# Antibody Fv substitutions against Tigger transposable element-derived protein 7

The target was the HTH CENPB-type domain of human Tigger transposable element-derived protein 7.

Target sequence: KRKRTTGAKYGDVDDAVYMWYQQKRSAGVPVRGVELQAAAERFARCFGRTDFKASTGWLFRFRNRHAIGNRK

Starting Fv, numbered sequentially along each chain: VH: EVQLVQSGAEVKKPGASVKVSCKASGYSISKGPMHWVRQAPGQGLEWIGGIIPLIDIAIYRRKFQGRVTMTADTSTSTVYMELSSLRSEDTAVYYCARLLGGALEYWGQGTLVTVSS VL: DVQVTQSPSSLSASVGDRVTITCRSSQSVDYYDDYDNLSWYLHKPGKAPQLLIYEGDIRASGVPDRFSGSGSGTDFTLTISSLQPEDFATYYCMQHAKGKVTFGQGTKVEIK

Computed backbone of the complex, before any changes:
Amino acid sequence: KRKRTTGAKYGDVDDAVYMWYQQKRSAGVPVRGVELQAAAERFARCFGRTDFKASTGWLFRFRNRHAIGNRK
Amino acid sequence: EVQLVQSGAEVKKPGASVKVSCKASGYSISKGPMHWVRQAPGQGLEWIGGIIPLIDIAIYRRKFQGRVTMTADTSTSTVYMELSSLRSEDTAVYYCARLLGGALEYWGQGTLVTVSS
Amino acid sequence: DVQVTQSPSSLSASVGDRVTITCRSSQSVDYYDDYDNLSWYLHKPGKAPQLLIYEGDIRASGVPDRFSGSGSGTDFTLTISSLQPEDFATYYCMQHAKGKVTFGQGTKVEIK
Repeated sequence: KRKRTTGAKYGDVDDAVYMWYQQKRSAGVPVRGVELQAAAERFARCFGRTDFKASTGWLFRFRNRHAIGNRK
Repeated sequence: EVQLVQSGAEVKKPGASVKVSCKASGYSISKGPMHWVRQAPGQGLEWIGGIIPLIDIAIYRRKFQGRVTMTADTSTSTVYMELSSLRSEDTAVYYCARLLGGALEYWGQGTLVTVSS
Repeated sequence: DVQVTQSPSSLSASVGDRVTITCRSSQSVDYYDDYDNLSWYLHKPGKAPQLLIYEGDIRASGVPDRFSGSGSGTDFTLTISSLQPEDFATYYCMQHAKGKVTFGQGTKVEIK
């Protein structure tokens, strides 16, 4: 019964984006939303997830899931 | 087919370090995170940490912070876990496992590390 | 820190029995965060752990249909509908979230 597995299906991509983001922030480098989307799509392609799309909806959910504020 | 082949068993004295390798075949390690899990005698599975070779970033369980280092060599498709300042409590079978999505689908055969005085 | 608790810690059963193992997370996760994933593993001495169930209820490739997973949120269940001789093992649930992995303490299923 496999219909939608968006969250679990891309958990590895999510990990990569979040860890990359944390590294940037710990180094004092601000990260904008478009940079998060670009990183996510790059990591997804490298991981073989050719059907992944880092839409603005994905960005909103990513920030909520990791408690990342839009304005810093 | 994906396979993870680990280095052989090791016997160490307290205070020493051990470095276990995990060589992947059937895929490039740059395609996802690799985690390390151990099981001490009579105990359950214990997560140690994970590394994402593509971006060369590792995260460790707080208990191991300062004693563990995970590295990756994409040219040889191999990840490494080094655990320093070994104690008898570190005696365990150590596994590498590939995270695919959100689950550890592929596992290495395990490496027994024995720490004895 | 998140804890994952399994129940029971051990059980004795006979071939053909229905076995149920539960797994509970100590913290509720953000409702919007659907990356909190729960999976189940079988582990026998001398062998690597084997993935049985991922995303709470999806069987991994090659896993017999007597294994099923259910639950959501903080409470999850692994059911073995008719225990077979090869199923005597230790079972673990695992929560993956935000780059981290947490295992339950394990449930040892022994022959009665």

All structures and outcomes here were computed, and none was measured.

## 1. Light K98->H

Light K98, in CDR-L3, only grazed target D15, R65 and H66. Histidine was predicted to stabilize the complex, and this mutant became the working design. The new ring packed against target Y18 and H66 and hydrogen-bonded to H66. A compact polar group probably suited this site better than a flexible positive one near target R65.

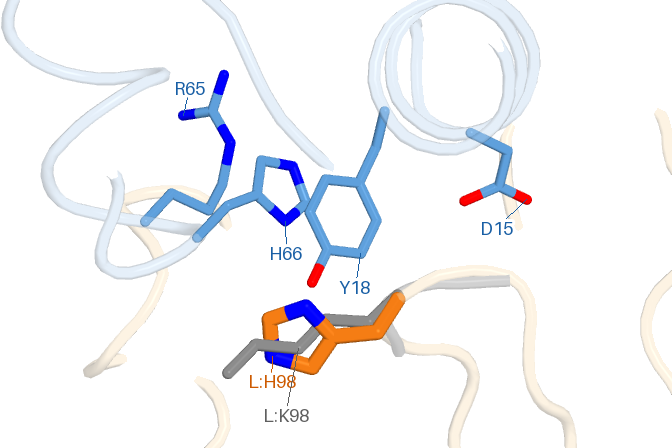
Light K98->H with target D15, Y18, R65 and H66, showing the old side chain in gray, the new in orange and target residues in blue. Dashes in these pictures mark polar contacts in a single prediction; the description keeps to bonds found in a majority of the models.

## 2. Heavy I55->L, A58->I and L99->D

In CDR-H2, heavy I55 lay against target A16, W20 and F43, and heavy A58 brushed target M19. Heavy L99, in CDR-H3, touched target D12. The mutant was predicted to destabilize the complex greatly and was dropped. No reliable binding mode emerged, so repulsion between the new aspartate and target D12 remained a guess, as did disturbed CDR-H2 packing.

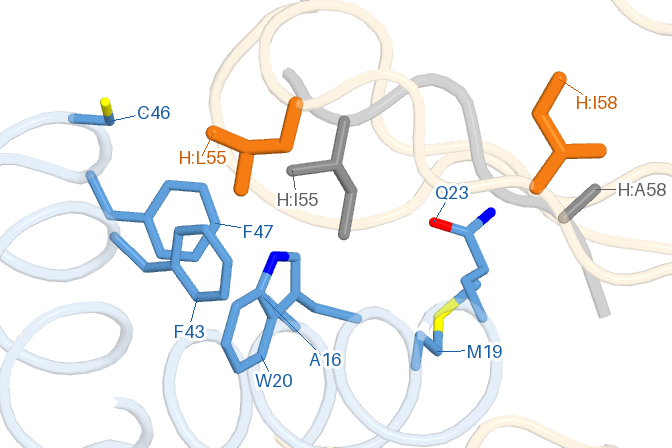
Heavy I55->L and A58->I with target A16, M19, W20 and F43.

## 3. Light D33->F

Light D33, in CDR-L1, formed a salt bridge with target R61. Phenylalanine left predicted stability about the same and was not kept. It rested against target R2 and R61, while light Y31 gained contacts with target N64 and R65, perhaps offsetting the lost charge pair.

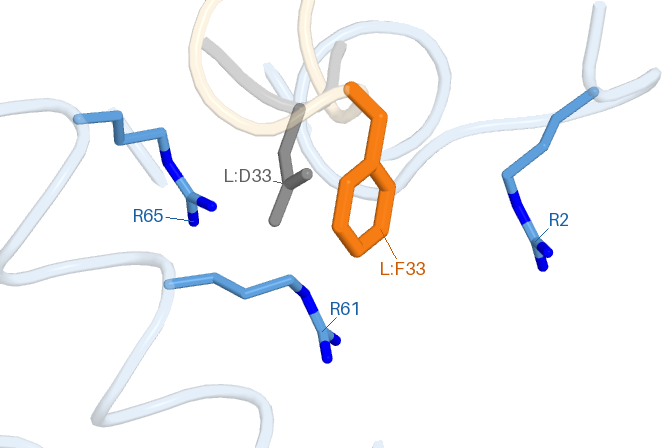
Light D33->F with target R2, R61 and R65.

## 4. Light E55->V

Light E55, in CDR-L2, packed against target A8. Valine made little predicted difference, so glutamate stayed. The valine touched target R4 as well as A8, but light D34 lost its salt bridge to target R65. Gains and losses may have cancelled.

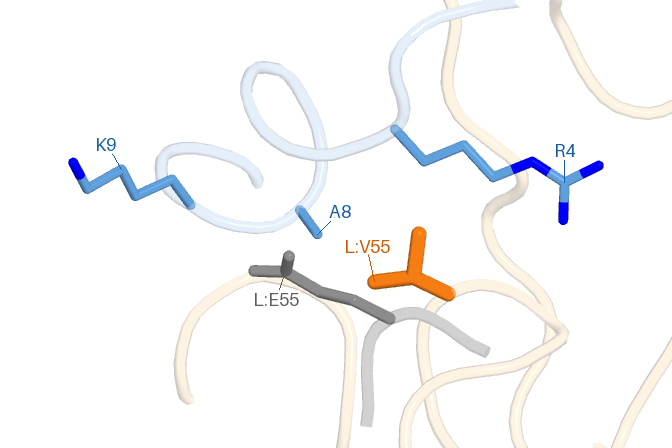
Light E55->V with target R4, A8 and K9.

## 5. Heavy G101->D

Heavy G101, in CDR-H3, hydrogen-bonded through its backbone to target D12. Aspartate was predicted to destabilize the complex and was discarded. It formed a salt bridge with target R49 but gave up the bonds to D12. An acidic side chain probably hindered the loop's close approach to this acidic residue.

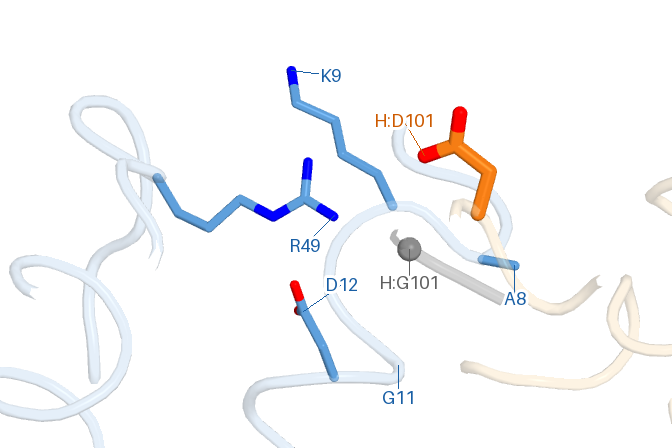
Heavy G101->D with target G11, D12 and R49.

## 6. Heavy I57->L, light E55->L and light G99->L

Heavy I57, in CDR-H2, contacted target M19 and Q23, and light E55 touched target A8. The backbone of light G99, in CDR-L3, hydrogen-bonded to target D15. A large destabilization was predicted, and the working design stood.

Each leucine kept those contacts, with light L55 adding target R4 and light L99 packing against target D15, Y18 and M19. However, heavy I55 lost target A16 and W20, and heavy I59 lost target M19. That loosened hydrophobic packing may have caused the decline, though no single substitution could be blamed.

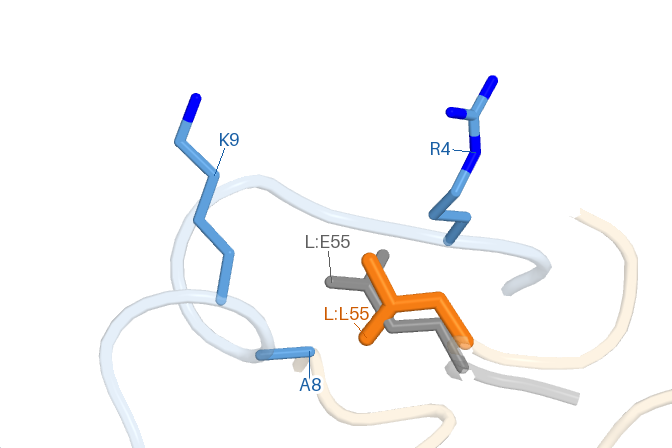
Light E55->L with target R4, A8 and K9.

## 7. Light H98->N

Light H98 sat against target Y18 and H66, hydrogen-bonding to the latter. Asparagine was predicted to leave the complex about as stable and was not adopted. It preserved the Y18 packing and the hydrogen bond, suggesting that the ring itself was dispensable.

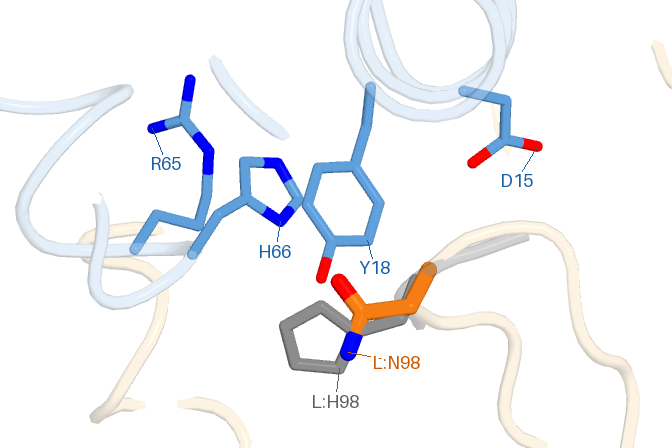
Light H98->N with target D15, Y18, R65 and H66.

## 8. Heavy G32->S, heavy L99->Q and light Y35->V

Heavy G32, in CDR-H1, skimmed target F47, and heavy L99 touched target D12. Light Y35, in CDR-L1, had no consistent partner. Together the substitutions were predicted to destabilize the complex, and the mutant was set aside.

The valine packed against target G7 and A8, while the serine and glutamine made only glancing contacts. Heavy I52 lost target D15, and heavy G101 lost a hydrogen bond to target D12. These losses may have contributed but could not be traced to one substitution.

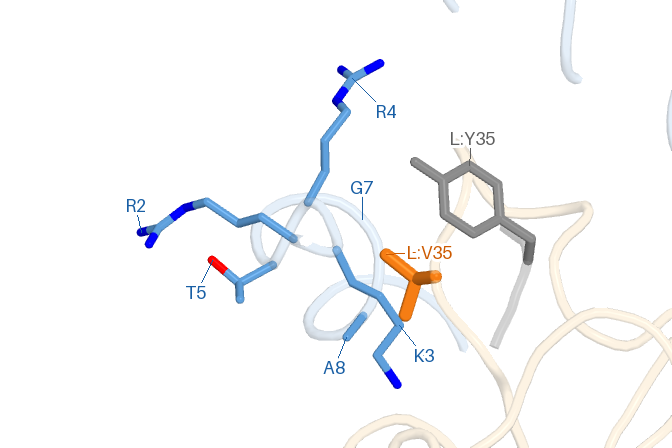
Light Y35->V with target R4, T5, G7 and A8.

## 9. Light G99->A

Light G99 offered only its backbone hydrogen bond to target D15. Alanine was predicted to stabilize the complex and entered the working design. It kept that bond and added packing against target D15 and M19, although a heavy G101 hydrogen bond and the light D34 salt bridge were lost. The methyl probably filled a small gap. Leucine in mutant 6 may have overfilled it, but was never tested alone.

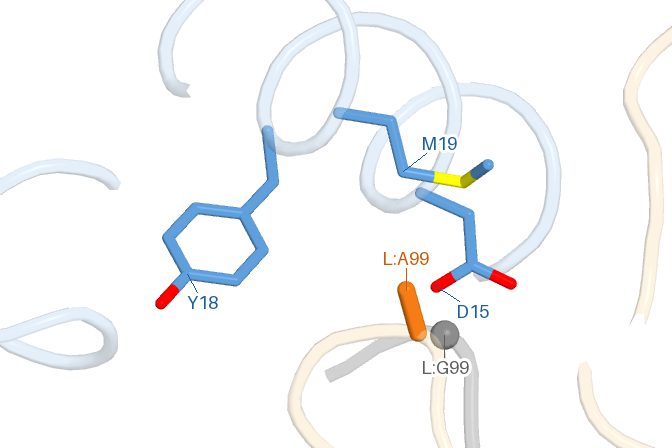
Light G99->A with target D15, Y18 and M19.

## 10. Light Y32->S

Light Y32, in CDR-L1, made no lasting target contact. With serine, predicted stability was essentially unchanged, and the working design remained. New hydrogen bonds reached target R2 and N64, while light D33 switched its salt bridge from target R61 to R2. The loop appeared to trade polar contacts of similar worth.

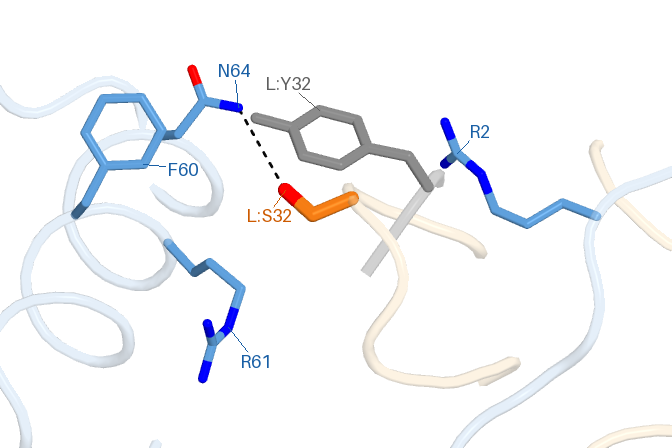
Light Y32->S with target R2, F60, R61 and N64.

## 11. Heavy I52->V, heavy L99->Q and light Y32->S

Heavy I52, in CDR-H2, packed against target D15, A16 and M19. Heavy L99 now only brushed target D12 and D15, and light Y32 lacked a regular partner. This mutant was predicted to stabilize the complex slightly and became the working design.

The valine retained target A16 and M19, the glutamine hydrogen-bonded to target D15, and heavy G101 regained its lost bond to target D12. The serine found no consistent contact and had been neutral alone. A polar partner for D15 plausibly helped, but the heavy substitutions were not separated, and the same glutamine had made no such bond in mutant 8.

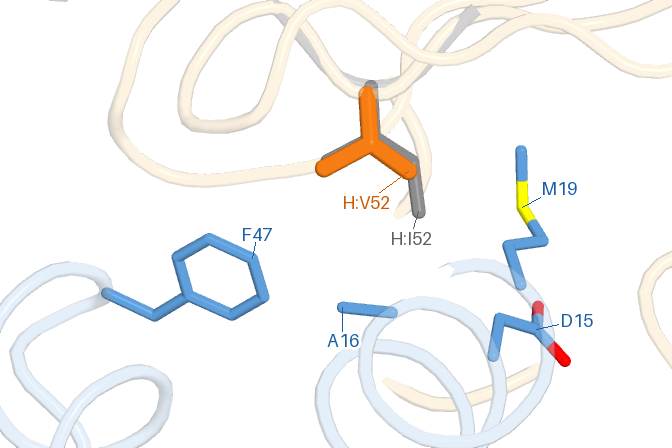
Heavy I52->V with target D15, A16, M19 and F47.

## 12. Heavy G32->L, heavy P33->K and light H98->N

In CDR-H1, heavy G32 grazed target F47 and heavy P33 rested on target D12. Light H98 engaged target Y18 and H66. The prediction was a severely destabilized complex, so none of the substitutions was kept.

The lysine formed a salt bridge with target D15, but the Fv shifted, and CDR-H2 lost contacts with target A16, W20 and F43 while gaining others with C46 and F47. Since the asparagine had been tolerated alone, suspicion fell on the larger CDR-H1 residues.

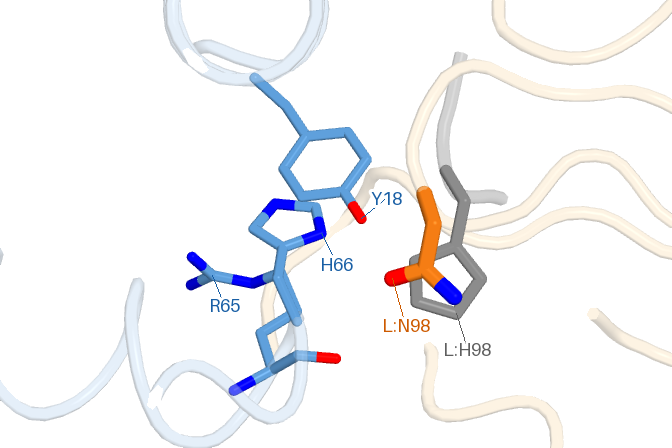
Light H98->N with target Y18, R65 and H66.

## 13. Heavy K31->R

Heavy K31, in CDR-H1, scarcely reached target C46 and F47. Arginine had no appreciable effect on predicted stability and was not retained. It packed against target F47 and hydrogen-bonded to its backbone. The contacts did not explain why this brought no gain.

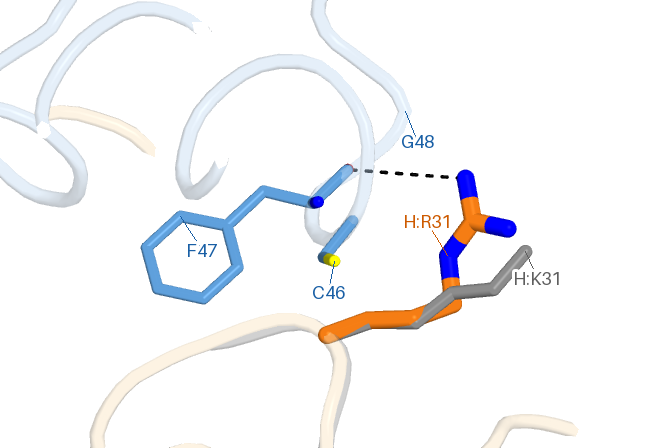
Heavy K31->R with target C46, F47 and G48.

## 14. Heavy G32->F

Heavy G32 had only marginal contact with target F47. Phenylalanine was predicted to destabilize the complex greatly, and glycine stayed. The Fv could not be placed with confidence. As with leucine in mutant 12, the loop may have lacked room for a large side chain or depended on glycine's backbone freedom.

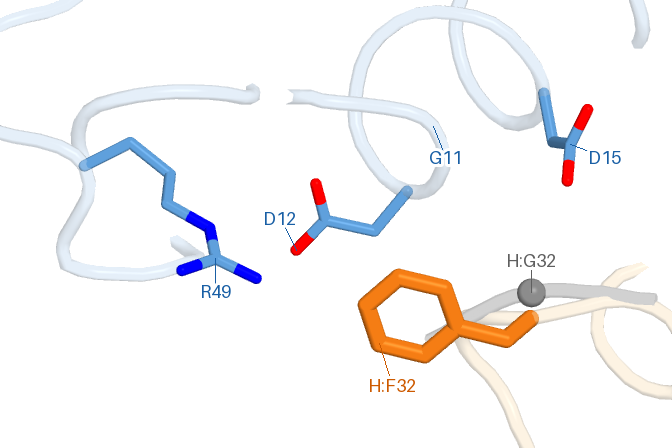
Heavy G32->F with target G11, D12, D15 and R49, the old binder overlaid on the new pose.

## 15. Light H98->D

Light H98 still packed against target Y18 and H66 and hydrogen-bonded to H66. Aspartate was predicted neither to stabilize nor to destabilize the complex, so histidine remained. Like asparagine, it kept the Y18 contact and the hydrogen bond, which apparently mattered more than the added charge.

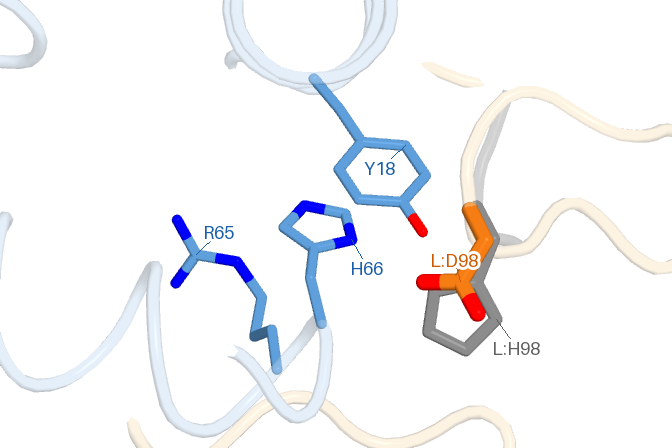
Light H98->D with target Y18, R65 and H66.

## 16. Heavy L54->K, heavy I55->V and light H96->Y

Heavy L54, in CDR-H2, covered target F43, C46 and F47, and heavy I55 met target A16, W20 and F43. Light H96, in CDR-L3, hydrogen-bonded to target D15. The mutant was predicted to destabilize the complex sharply and was dropped. It gave no trustworthy structure. Charge on a hydrophobic patch, reduced packing and crowding near D15 were all possible causes.

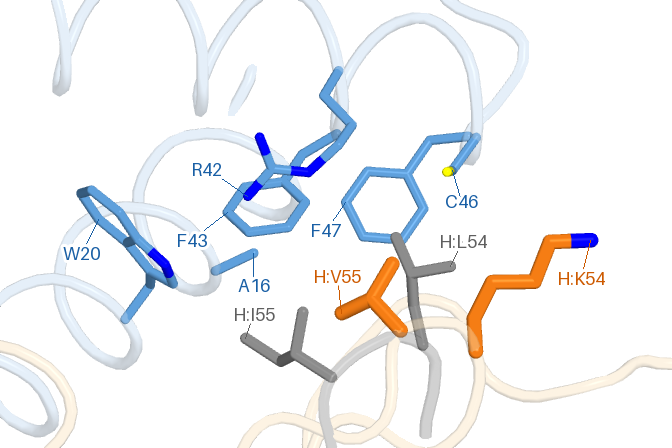
Heavy L54->K and I55->V with target A16, W20, F43, C46 and F47.

## The final design

Mutant 11 was the best overall, carrying heavy I52->V and L99->Q and light Y32->S, K98->H and G99->A. Its complex was predicted to be far more stable than the starting one, and its interface was modelled with confidence.

Final Fv: VH: EVQLVQSGAEVKKPGASVKVSCKASGYSISKGPMHWVRQAPGQGLEWIGGIVPLIDIAIYRRKFQGRVTMTADTSTSTVYMELSSLRSEDTAVYYCARQLGGALEYWGQGTLVTVSS VL: DVQVTQSPSSLSASVGDRVTITCRSSQSVDYSDDYDNLSWYLHKPGKAPQLLIYEGDIRASGVPDRFSGSGSGTDFTLTISSLQPEDFATYYCMQHAHAKVTFGQGTKVEIK

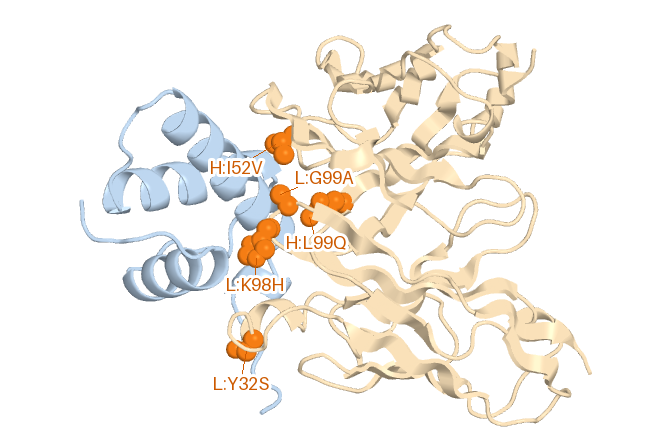
The final complex, with the target pale blue, the binder pale orange and side chains differing from the start as orange spheres.

## What the target wants from a binder

The predictions favored aliphatic side chains at heavy 52, 54, 55, 57 and 59, covering target A16, M19, W20, F43, C46 and F47. Target D12 was best met by heavy P33 and the backbone of heavy G101, and target D15 by hydrogen bonds from heavy Q99, light H96 and the light A99 backbone. The clearest predicted gains came from alanine at light 99 and a compact hydrogen-bonding residue at light 98, where histidine, asparagine and aspartate served similarly against target Y18 and H66.

Extra contacts from heavy 31 or light 32, 33 and 55 brought no predicted benefit alone. The predictions argued against bulk at heavy 32 and aspartate at heavy 101. Less certainly, since the evidence came from combined substitutions, they also disfavored charge at heavy 33, 54 or 99, bulk at light 99, and changes that pulled CDR-H2 from its hydrophobic contacts.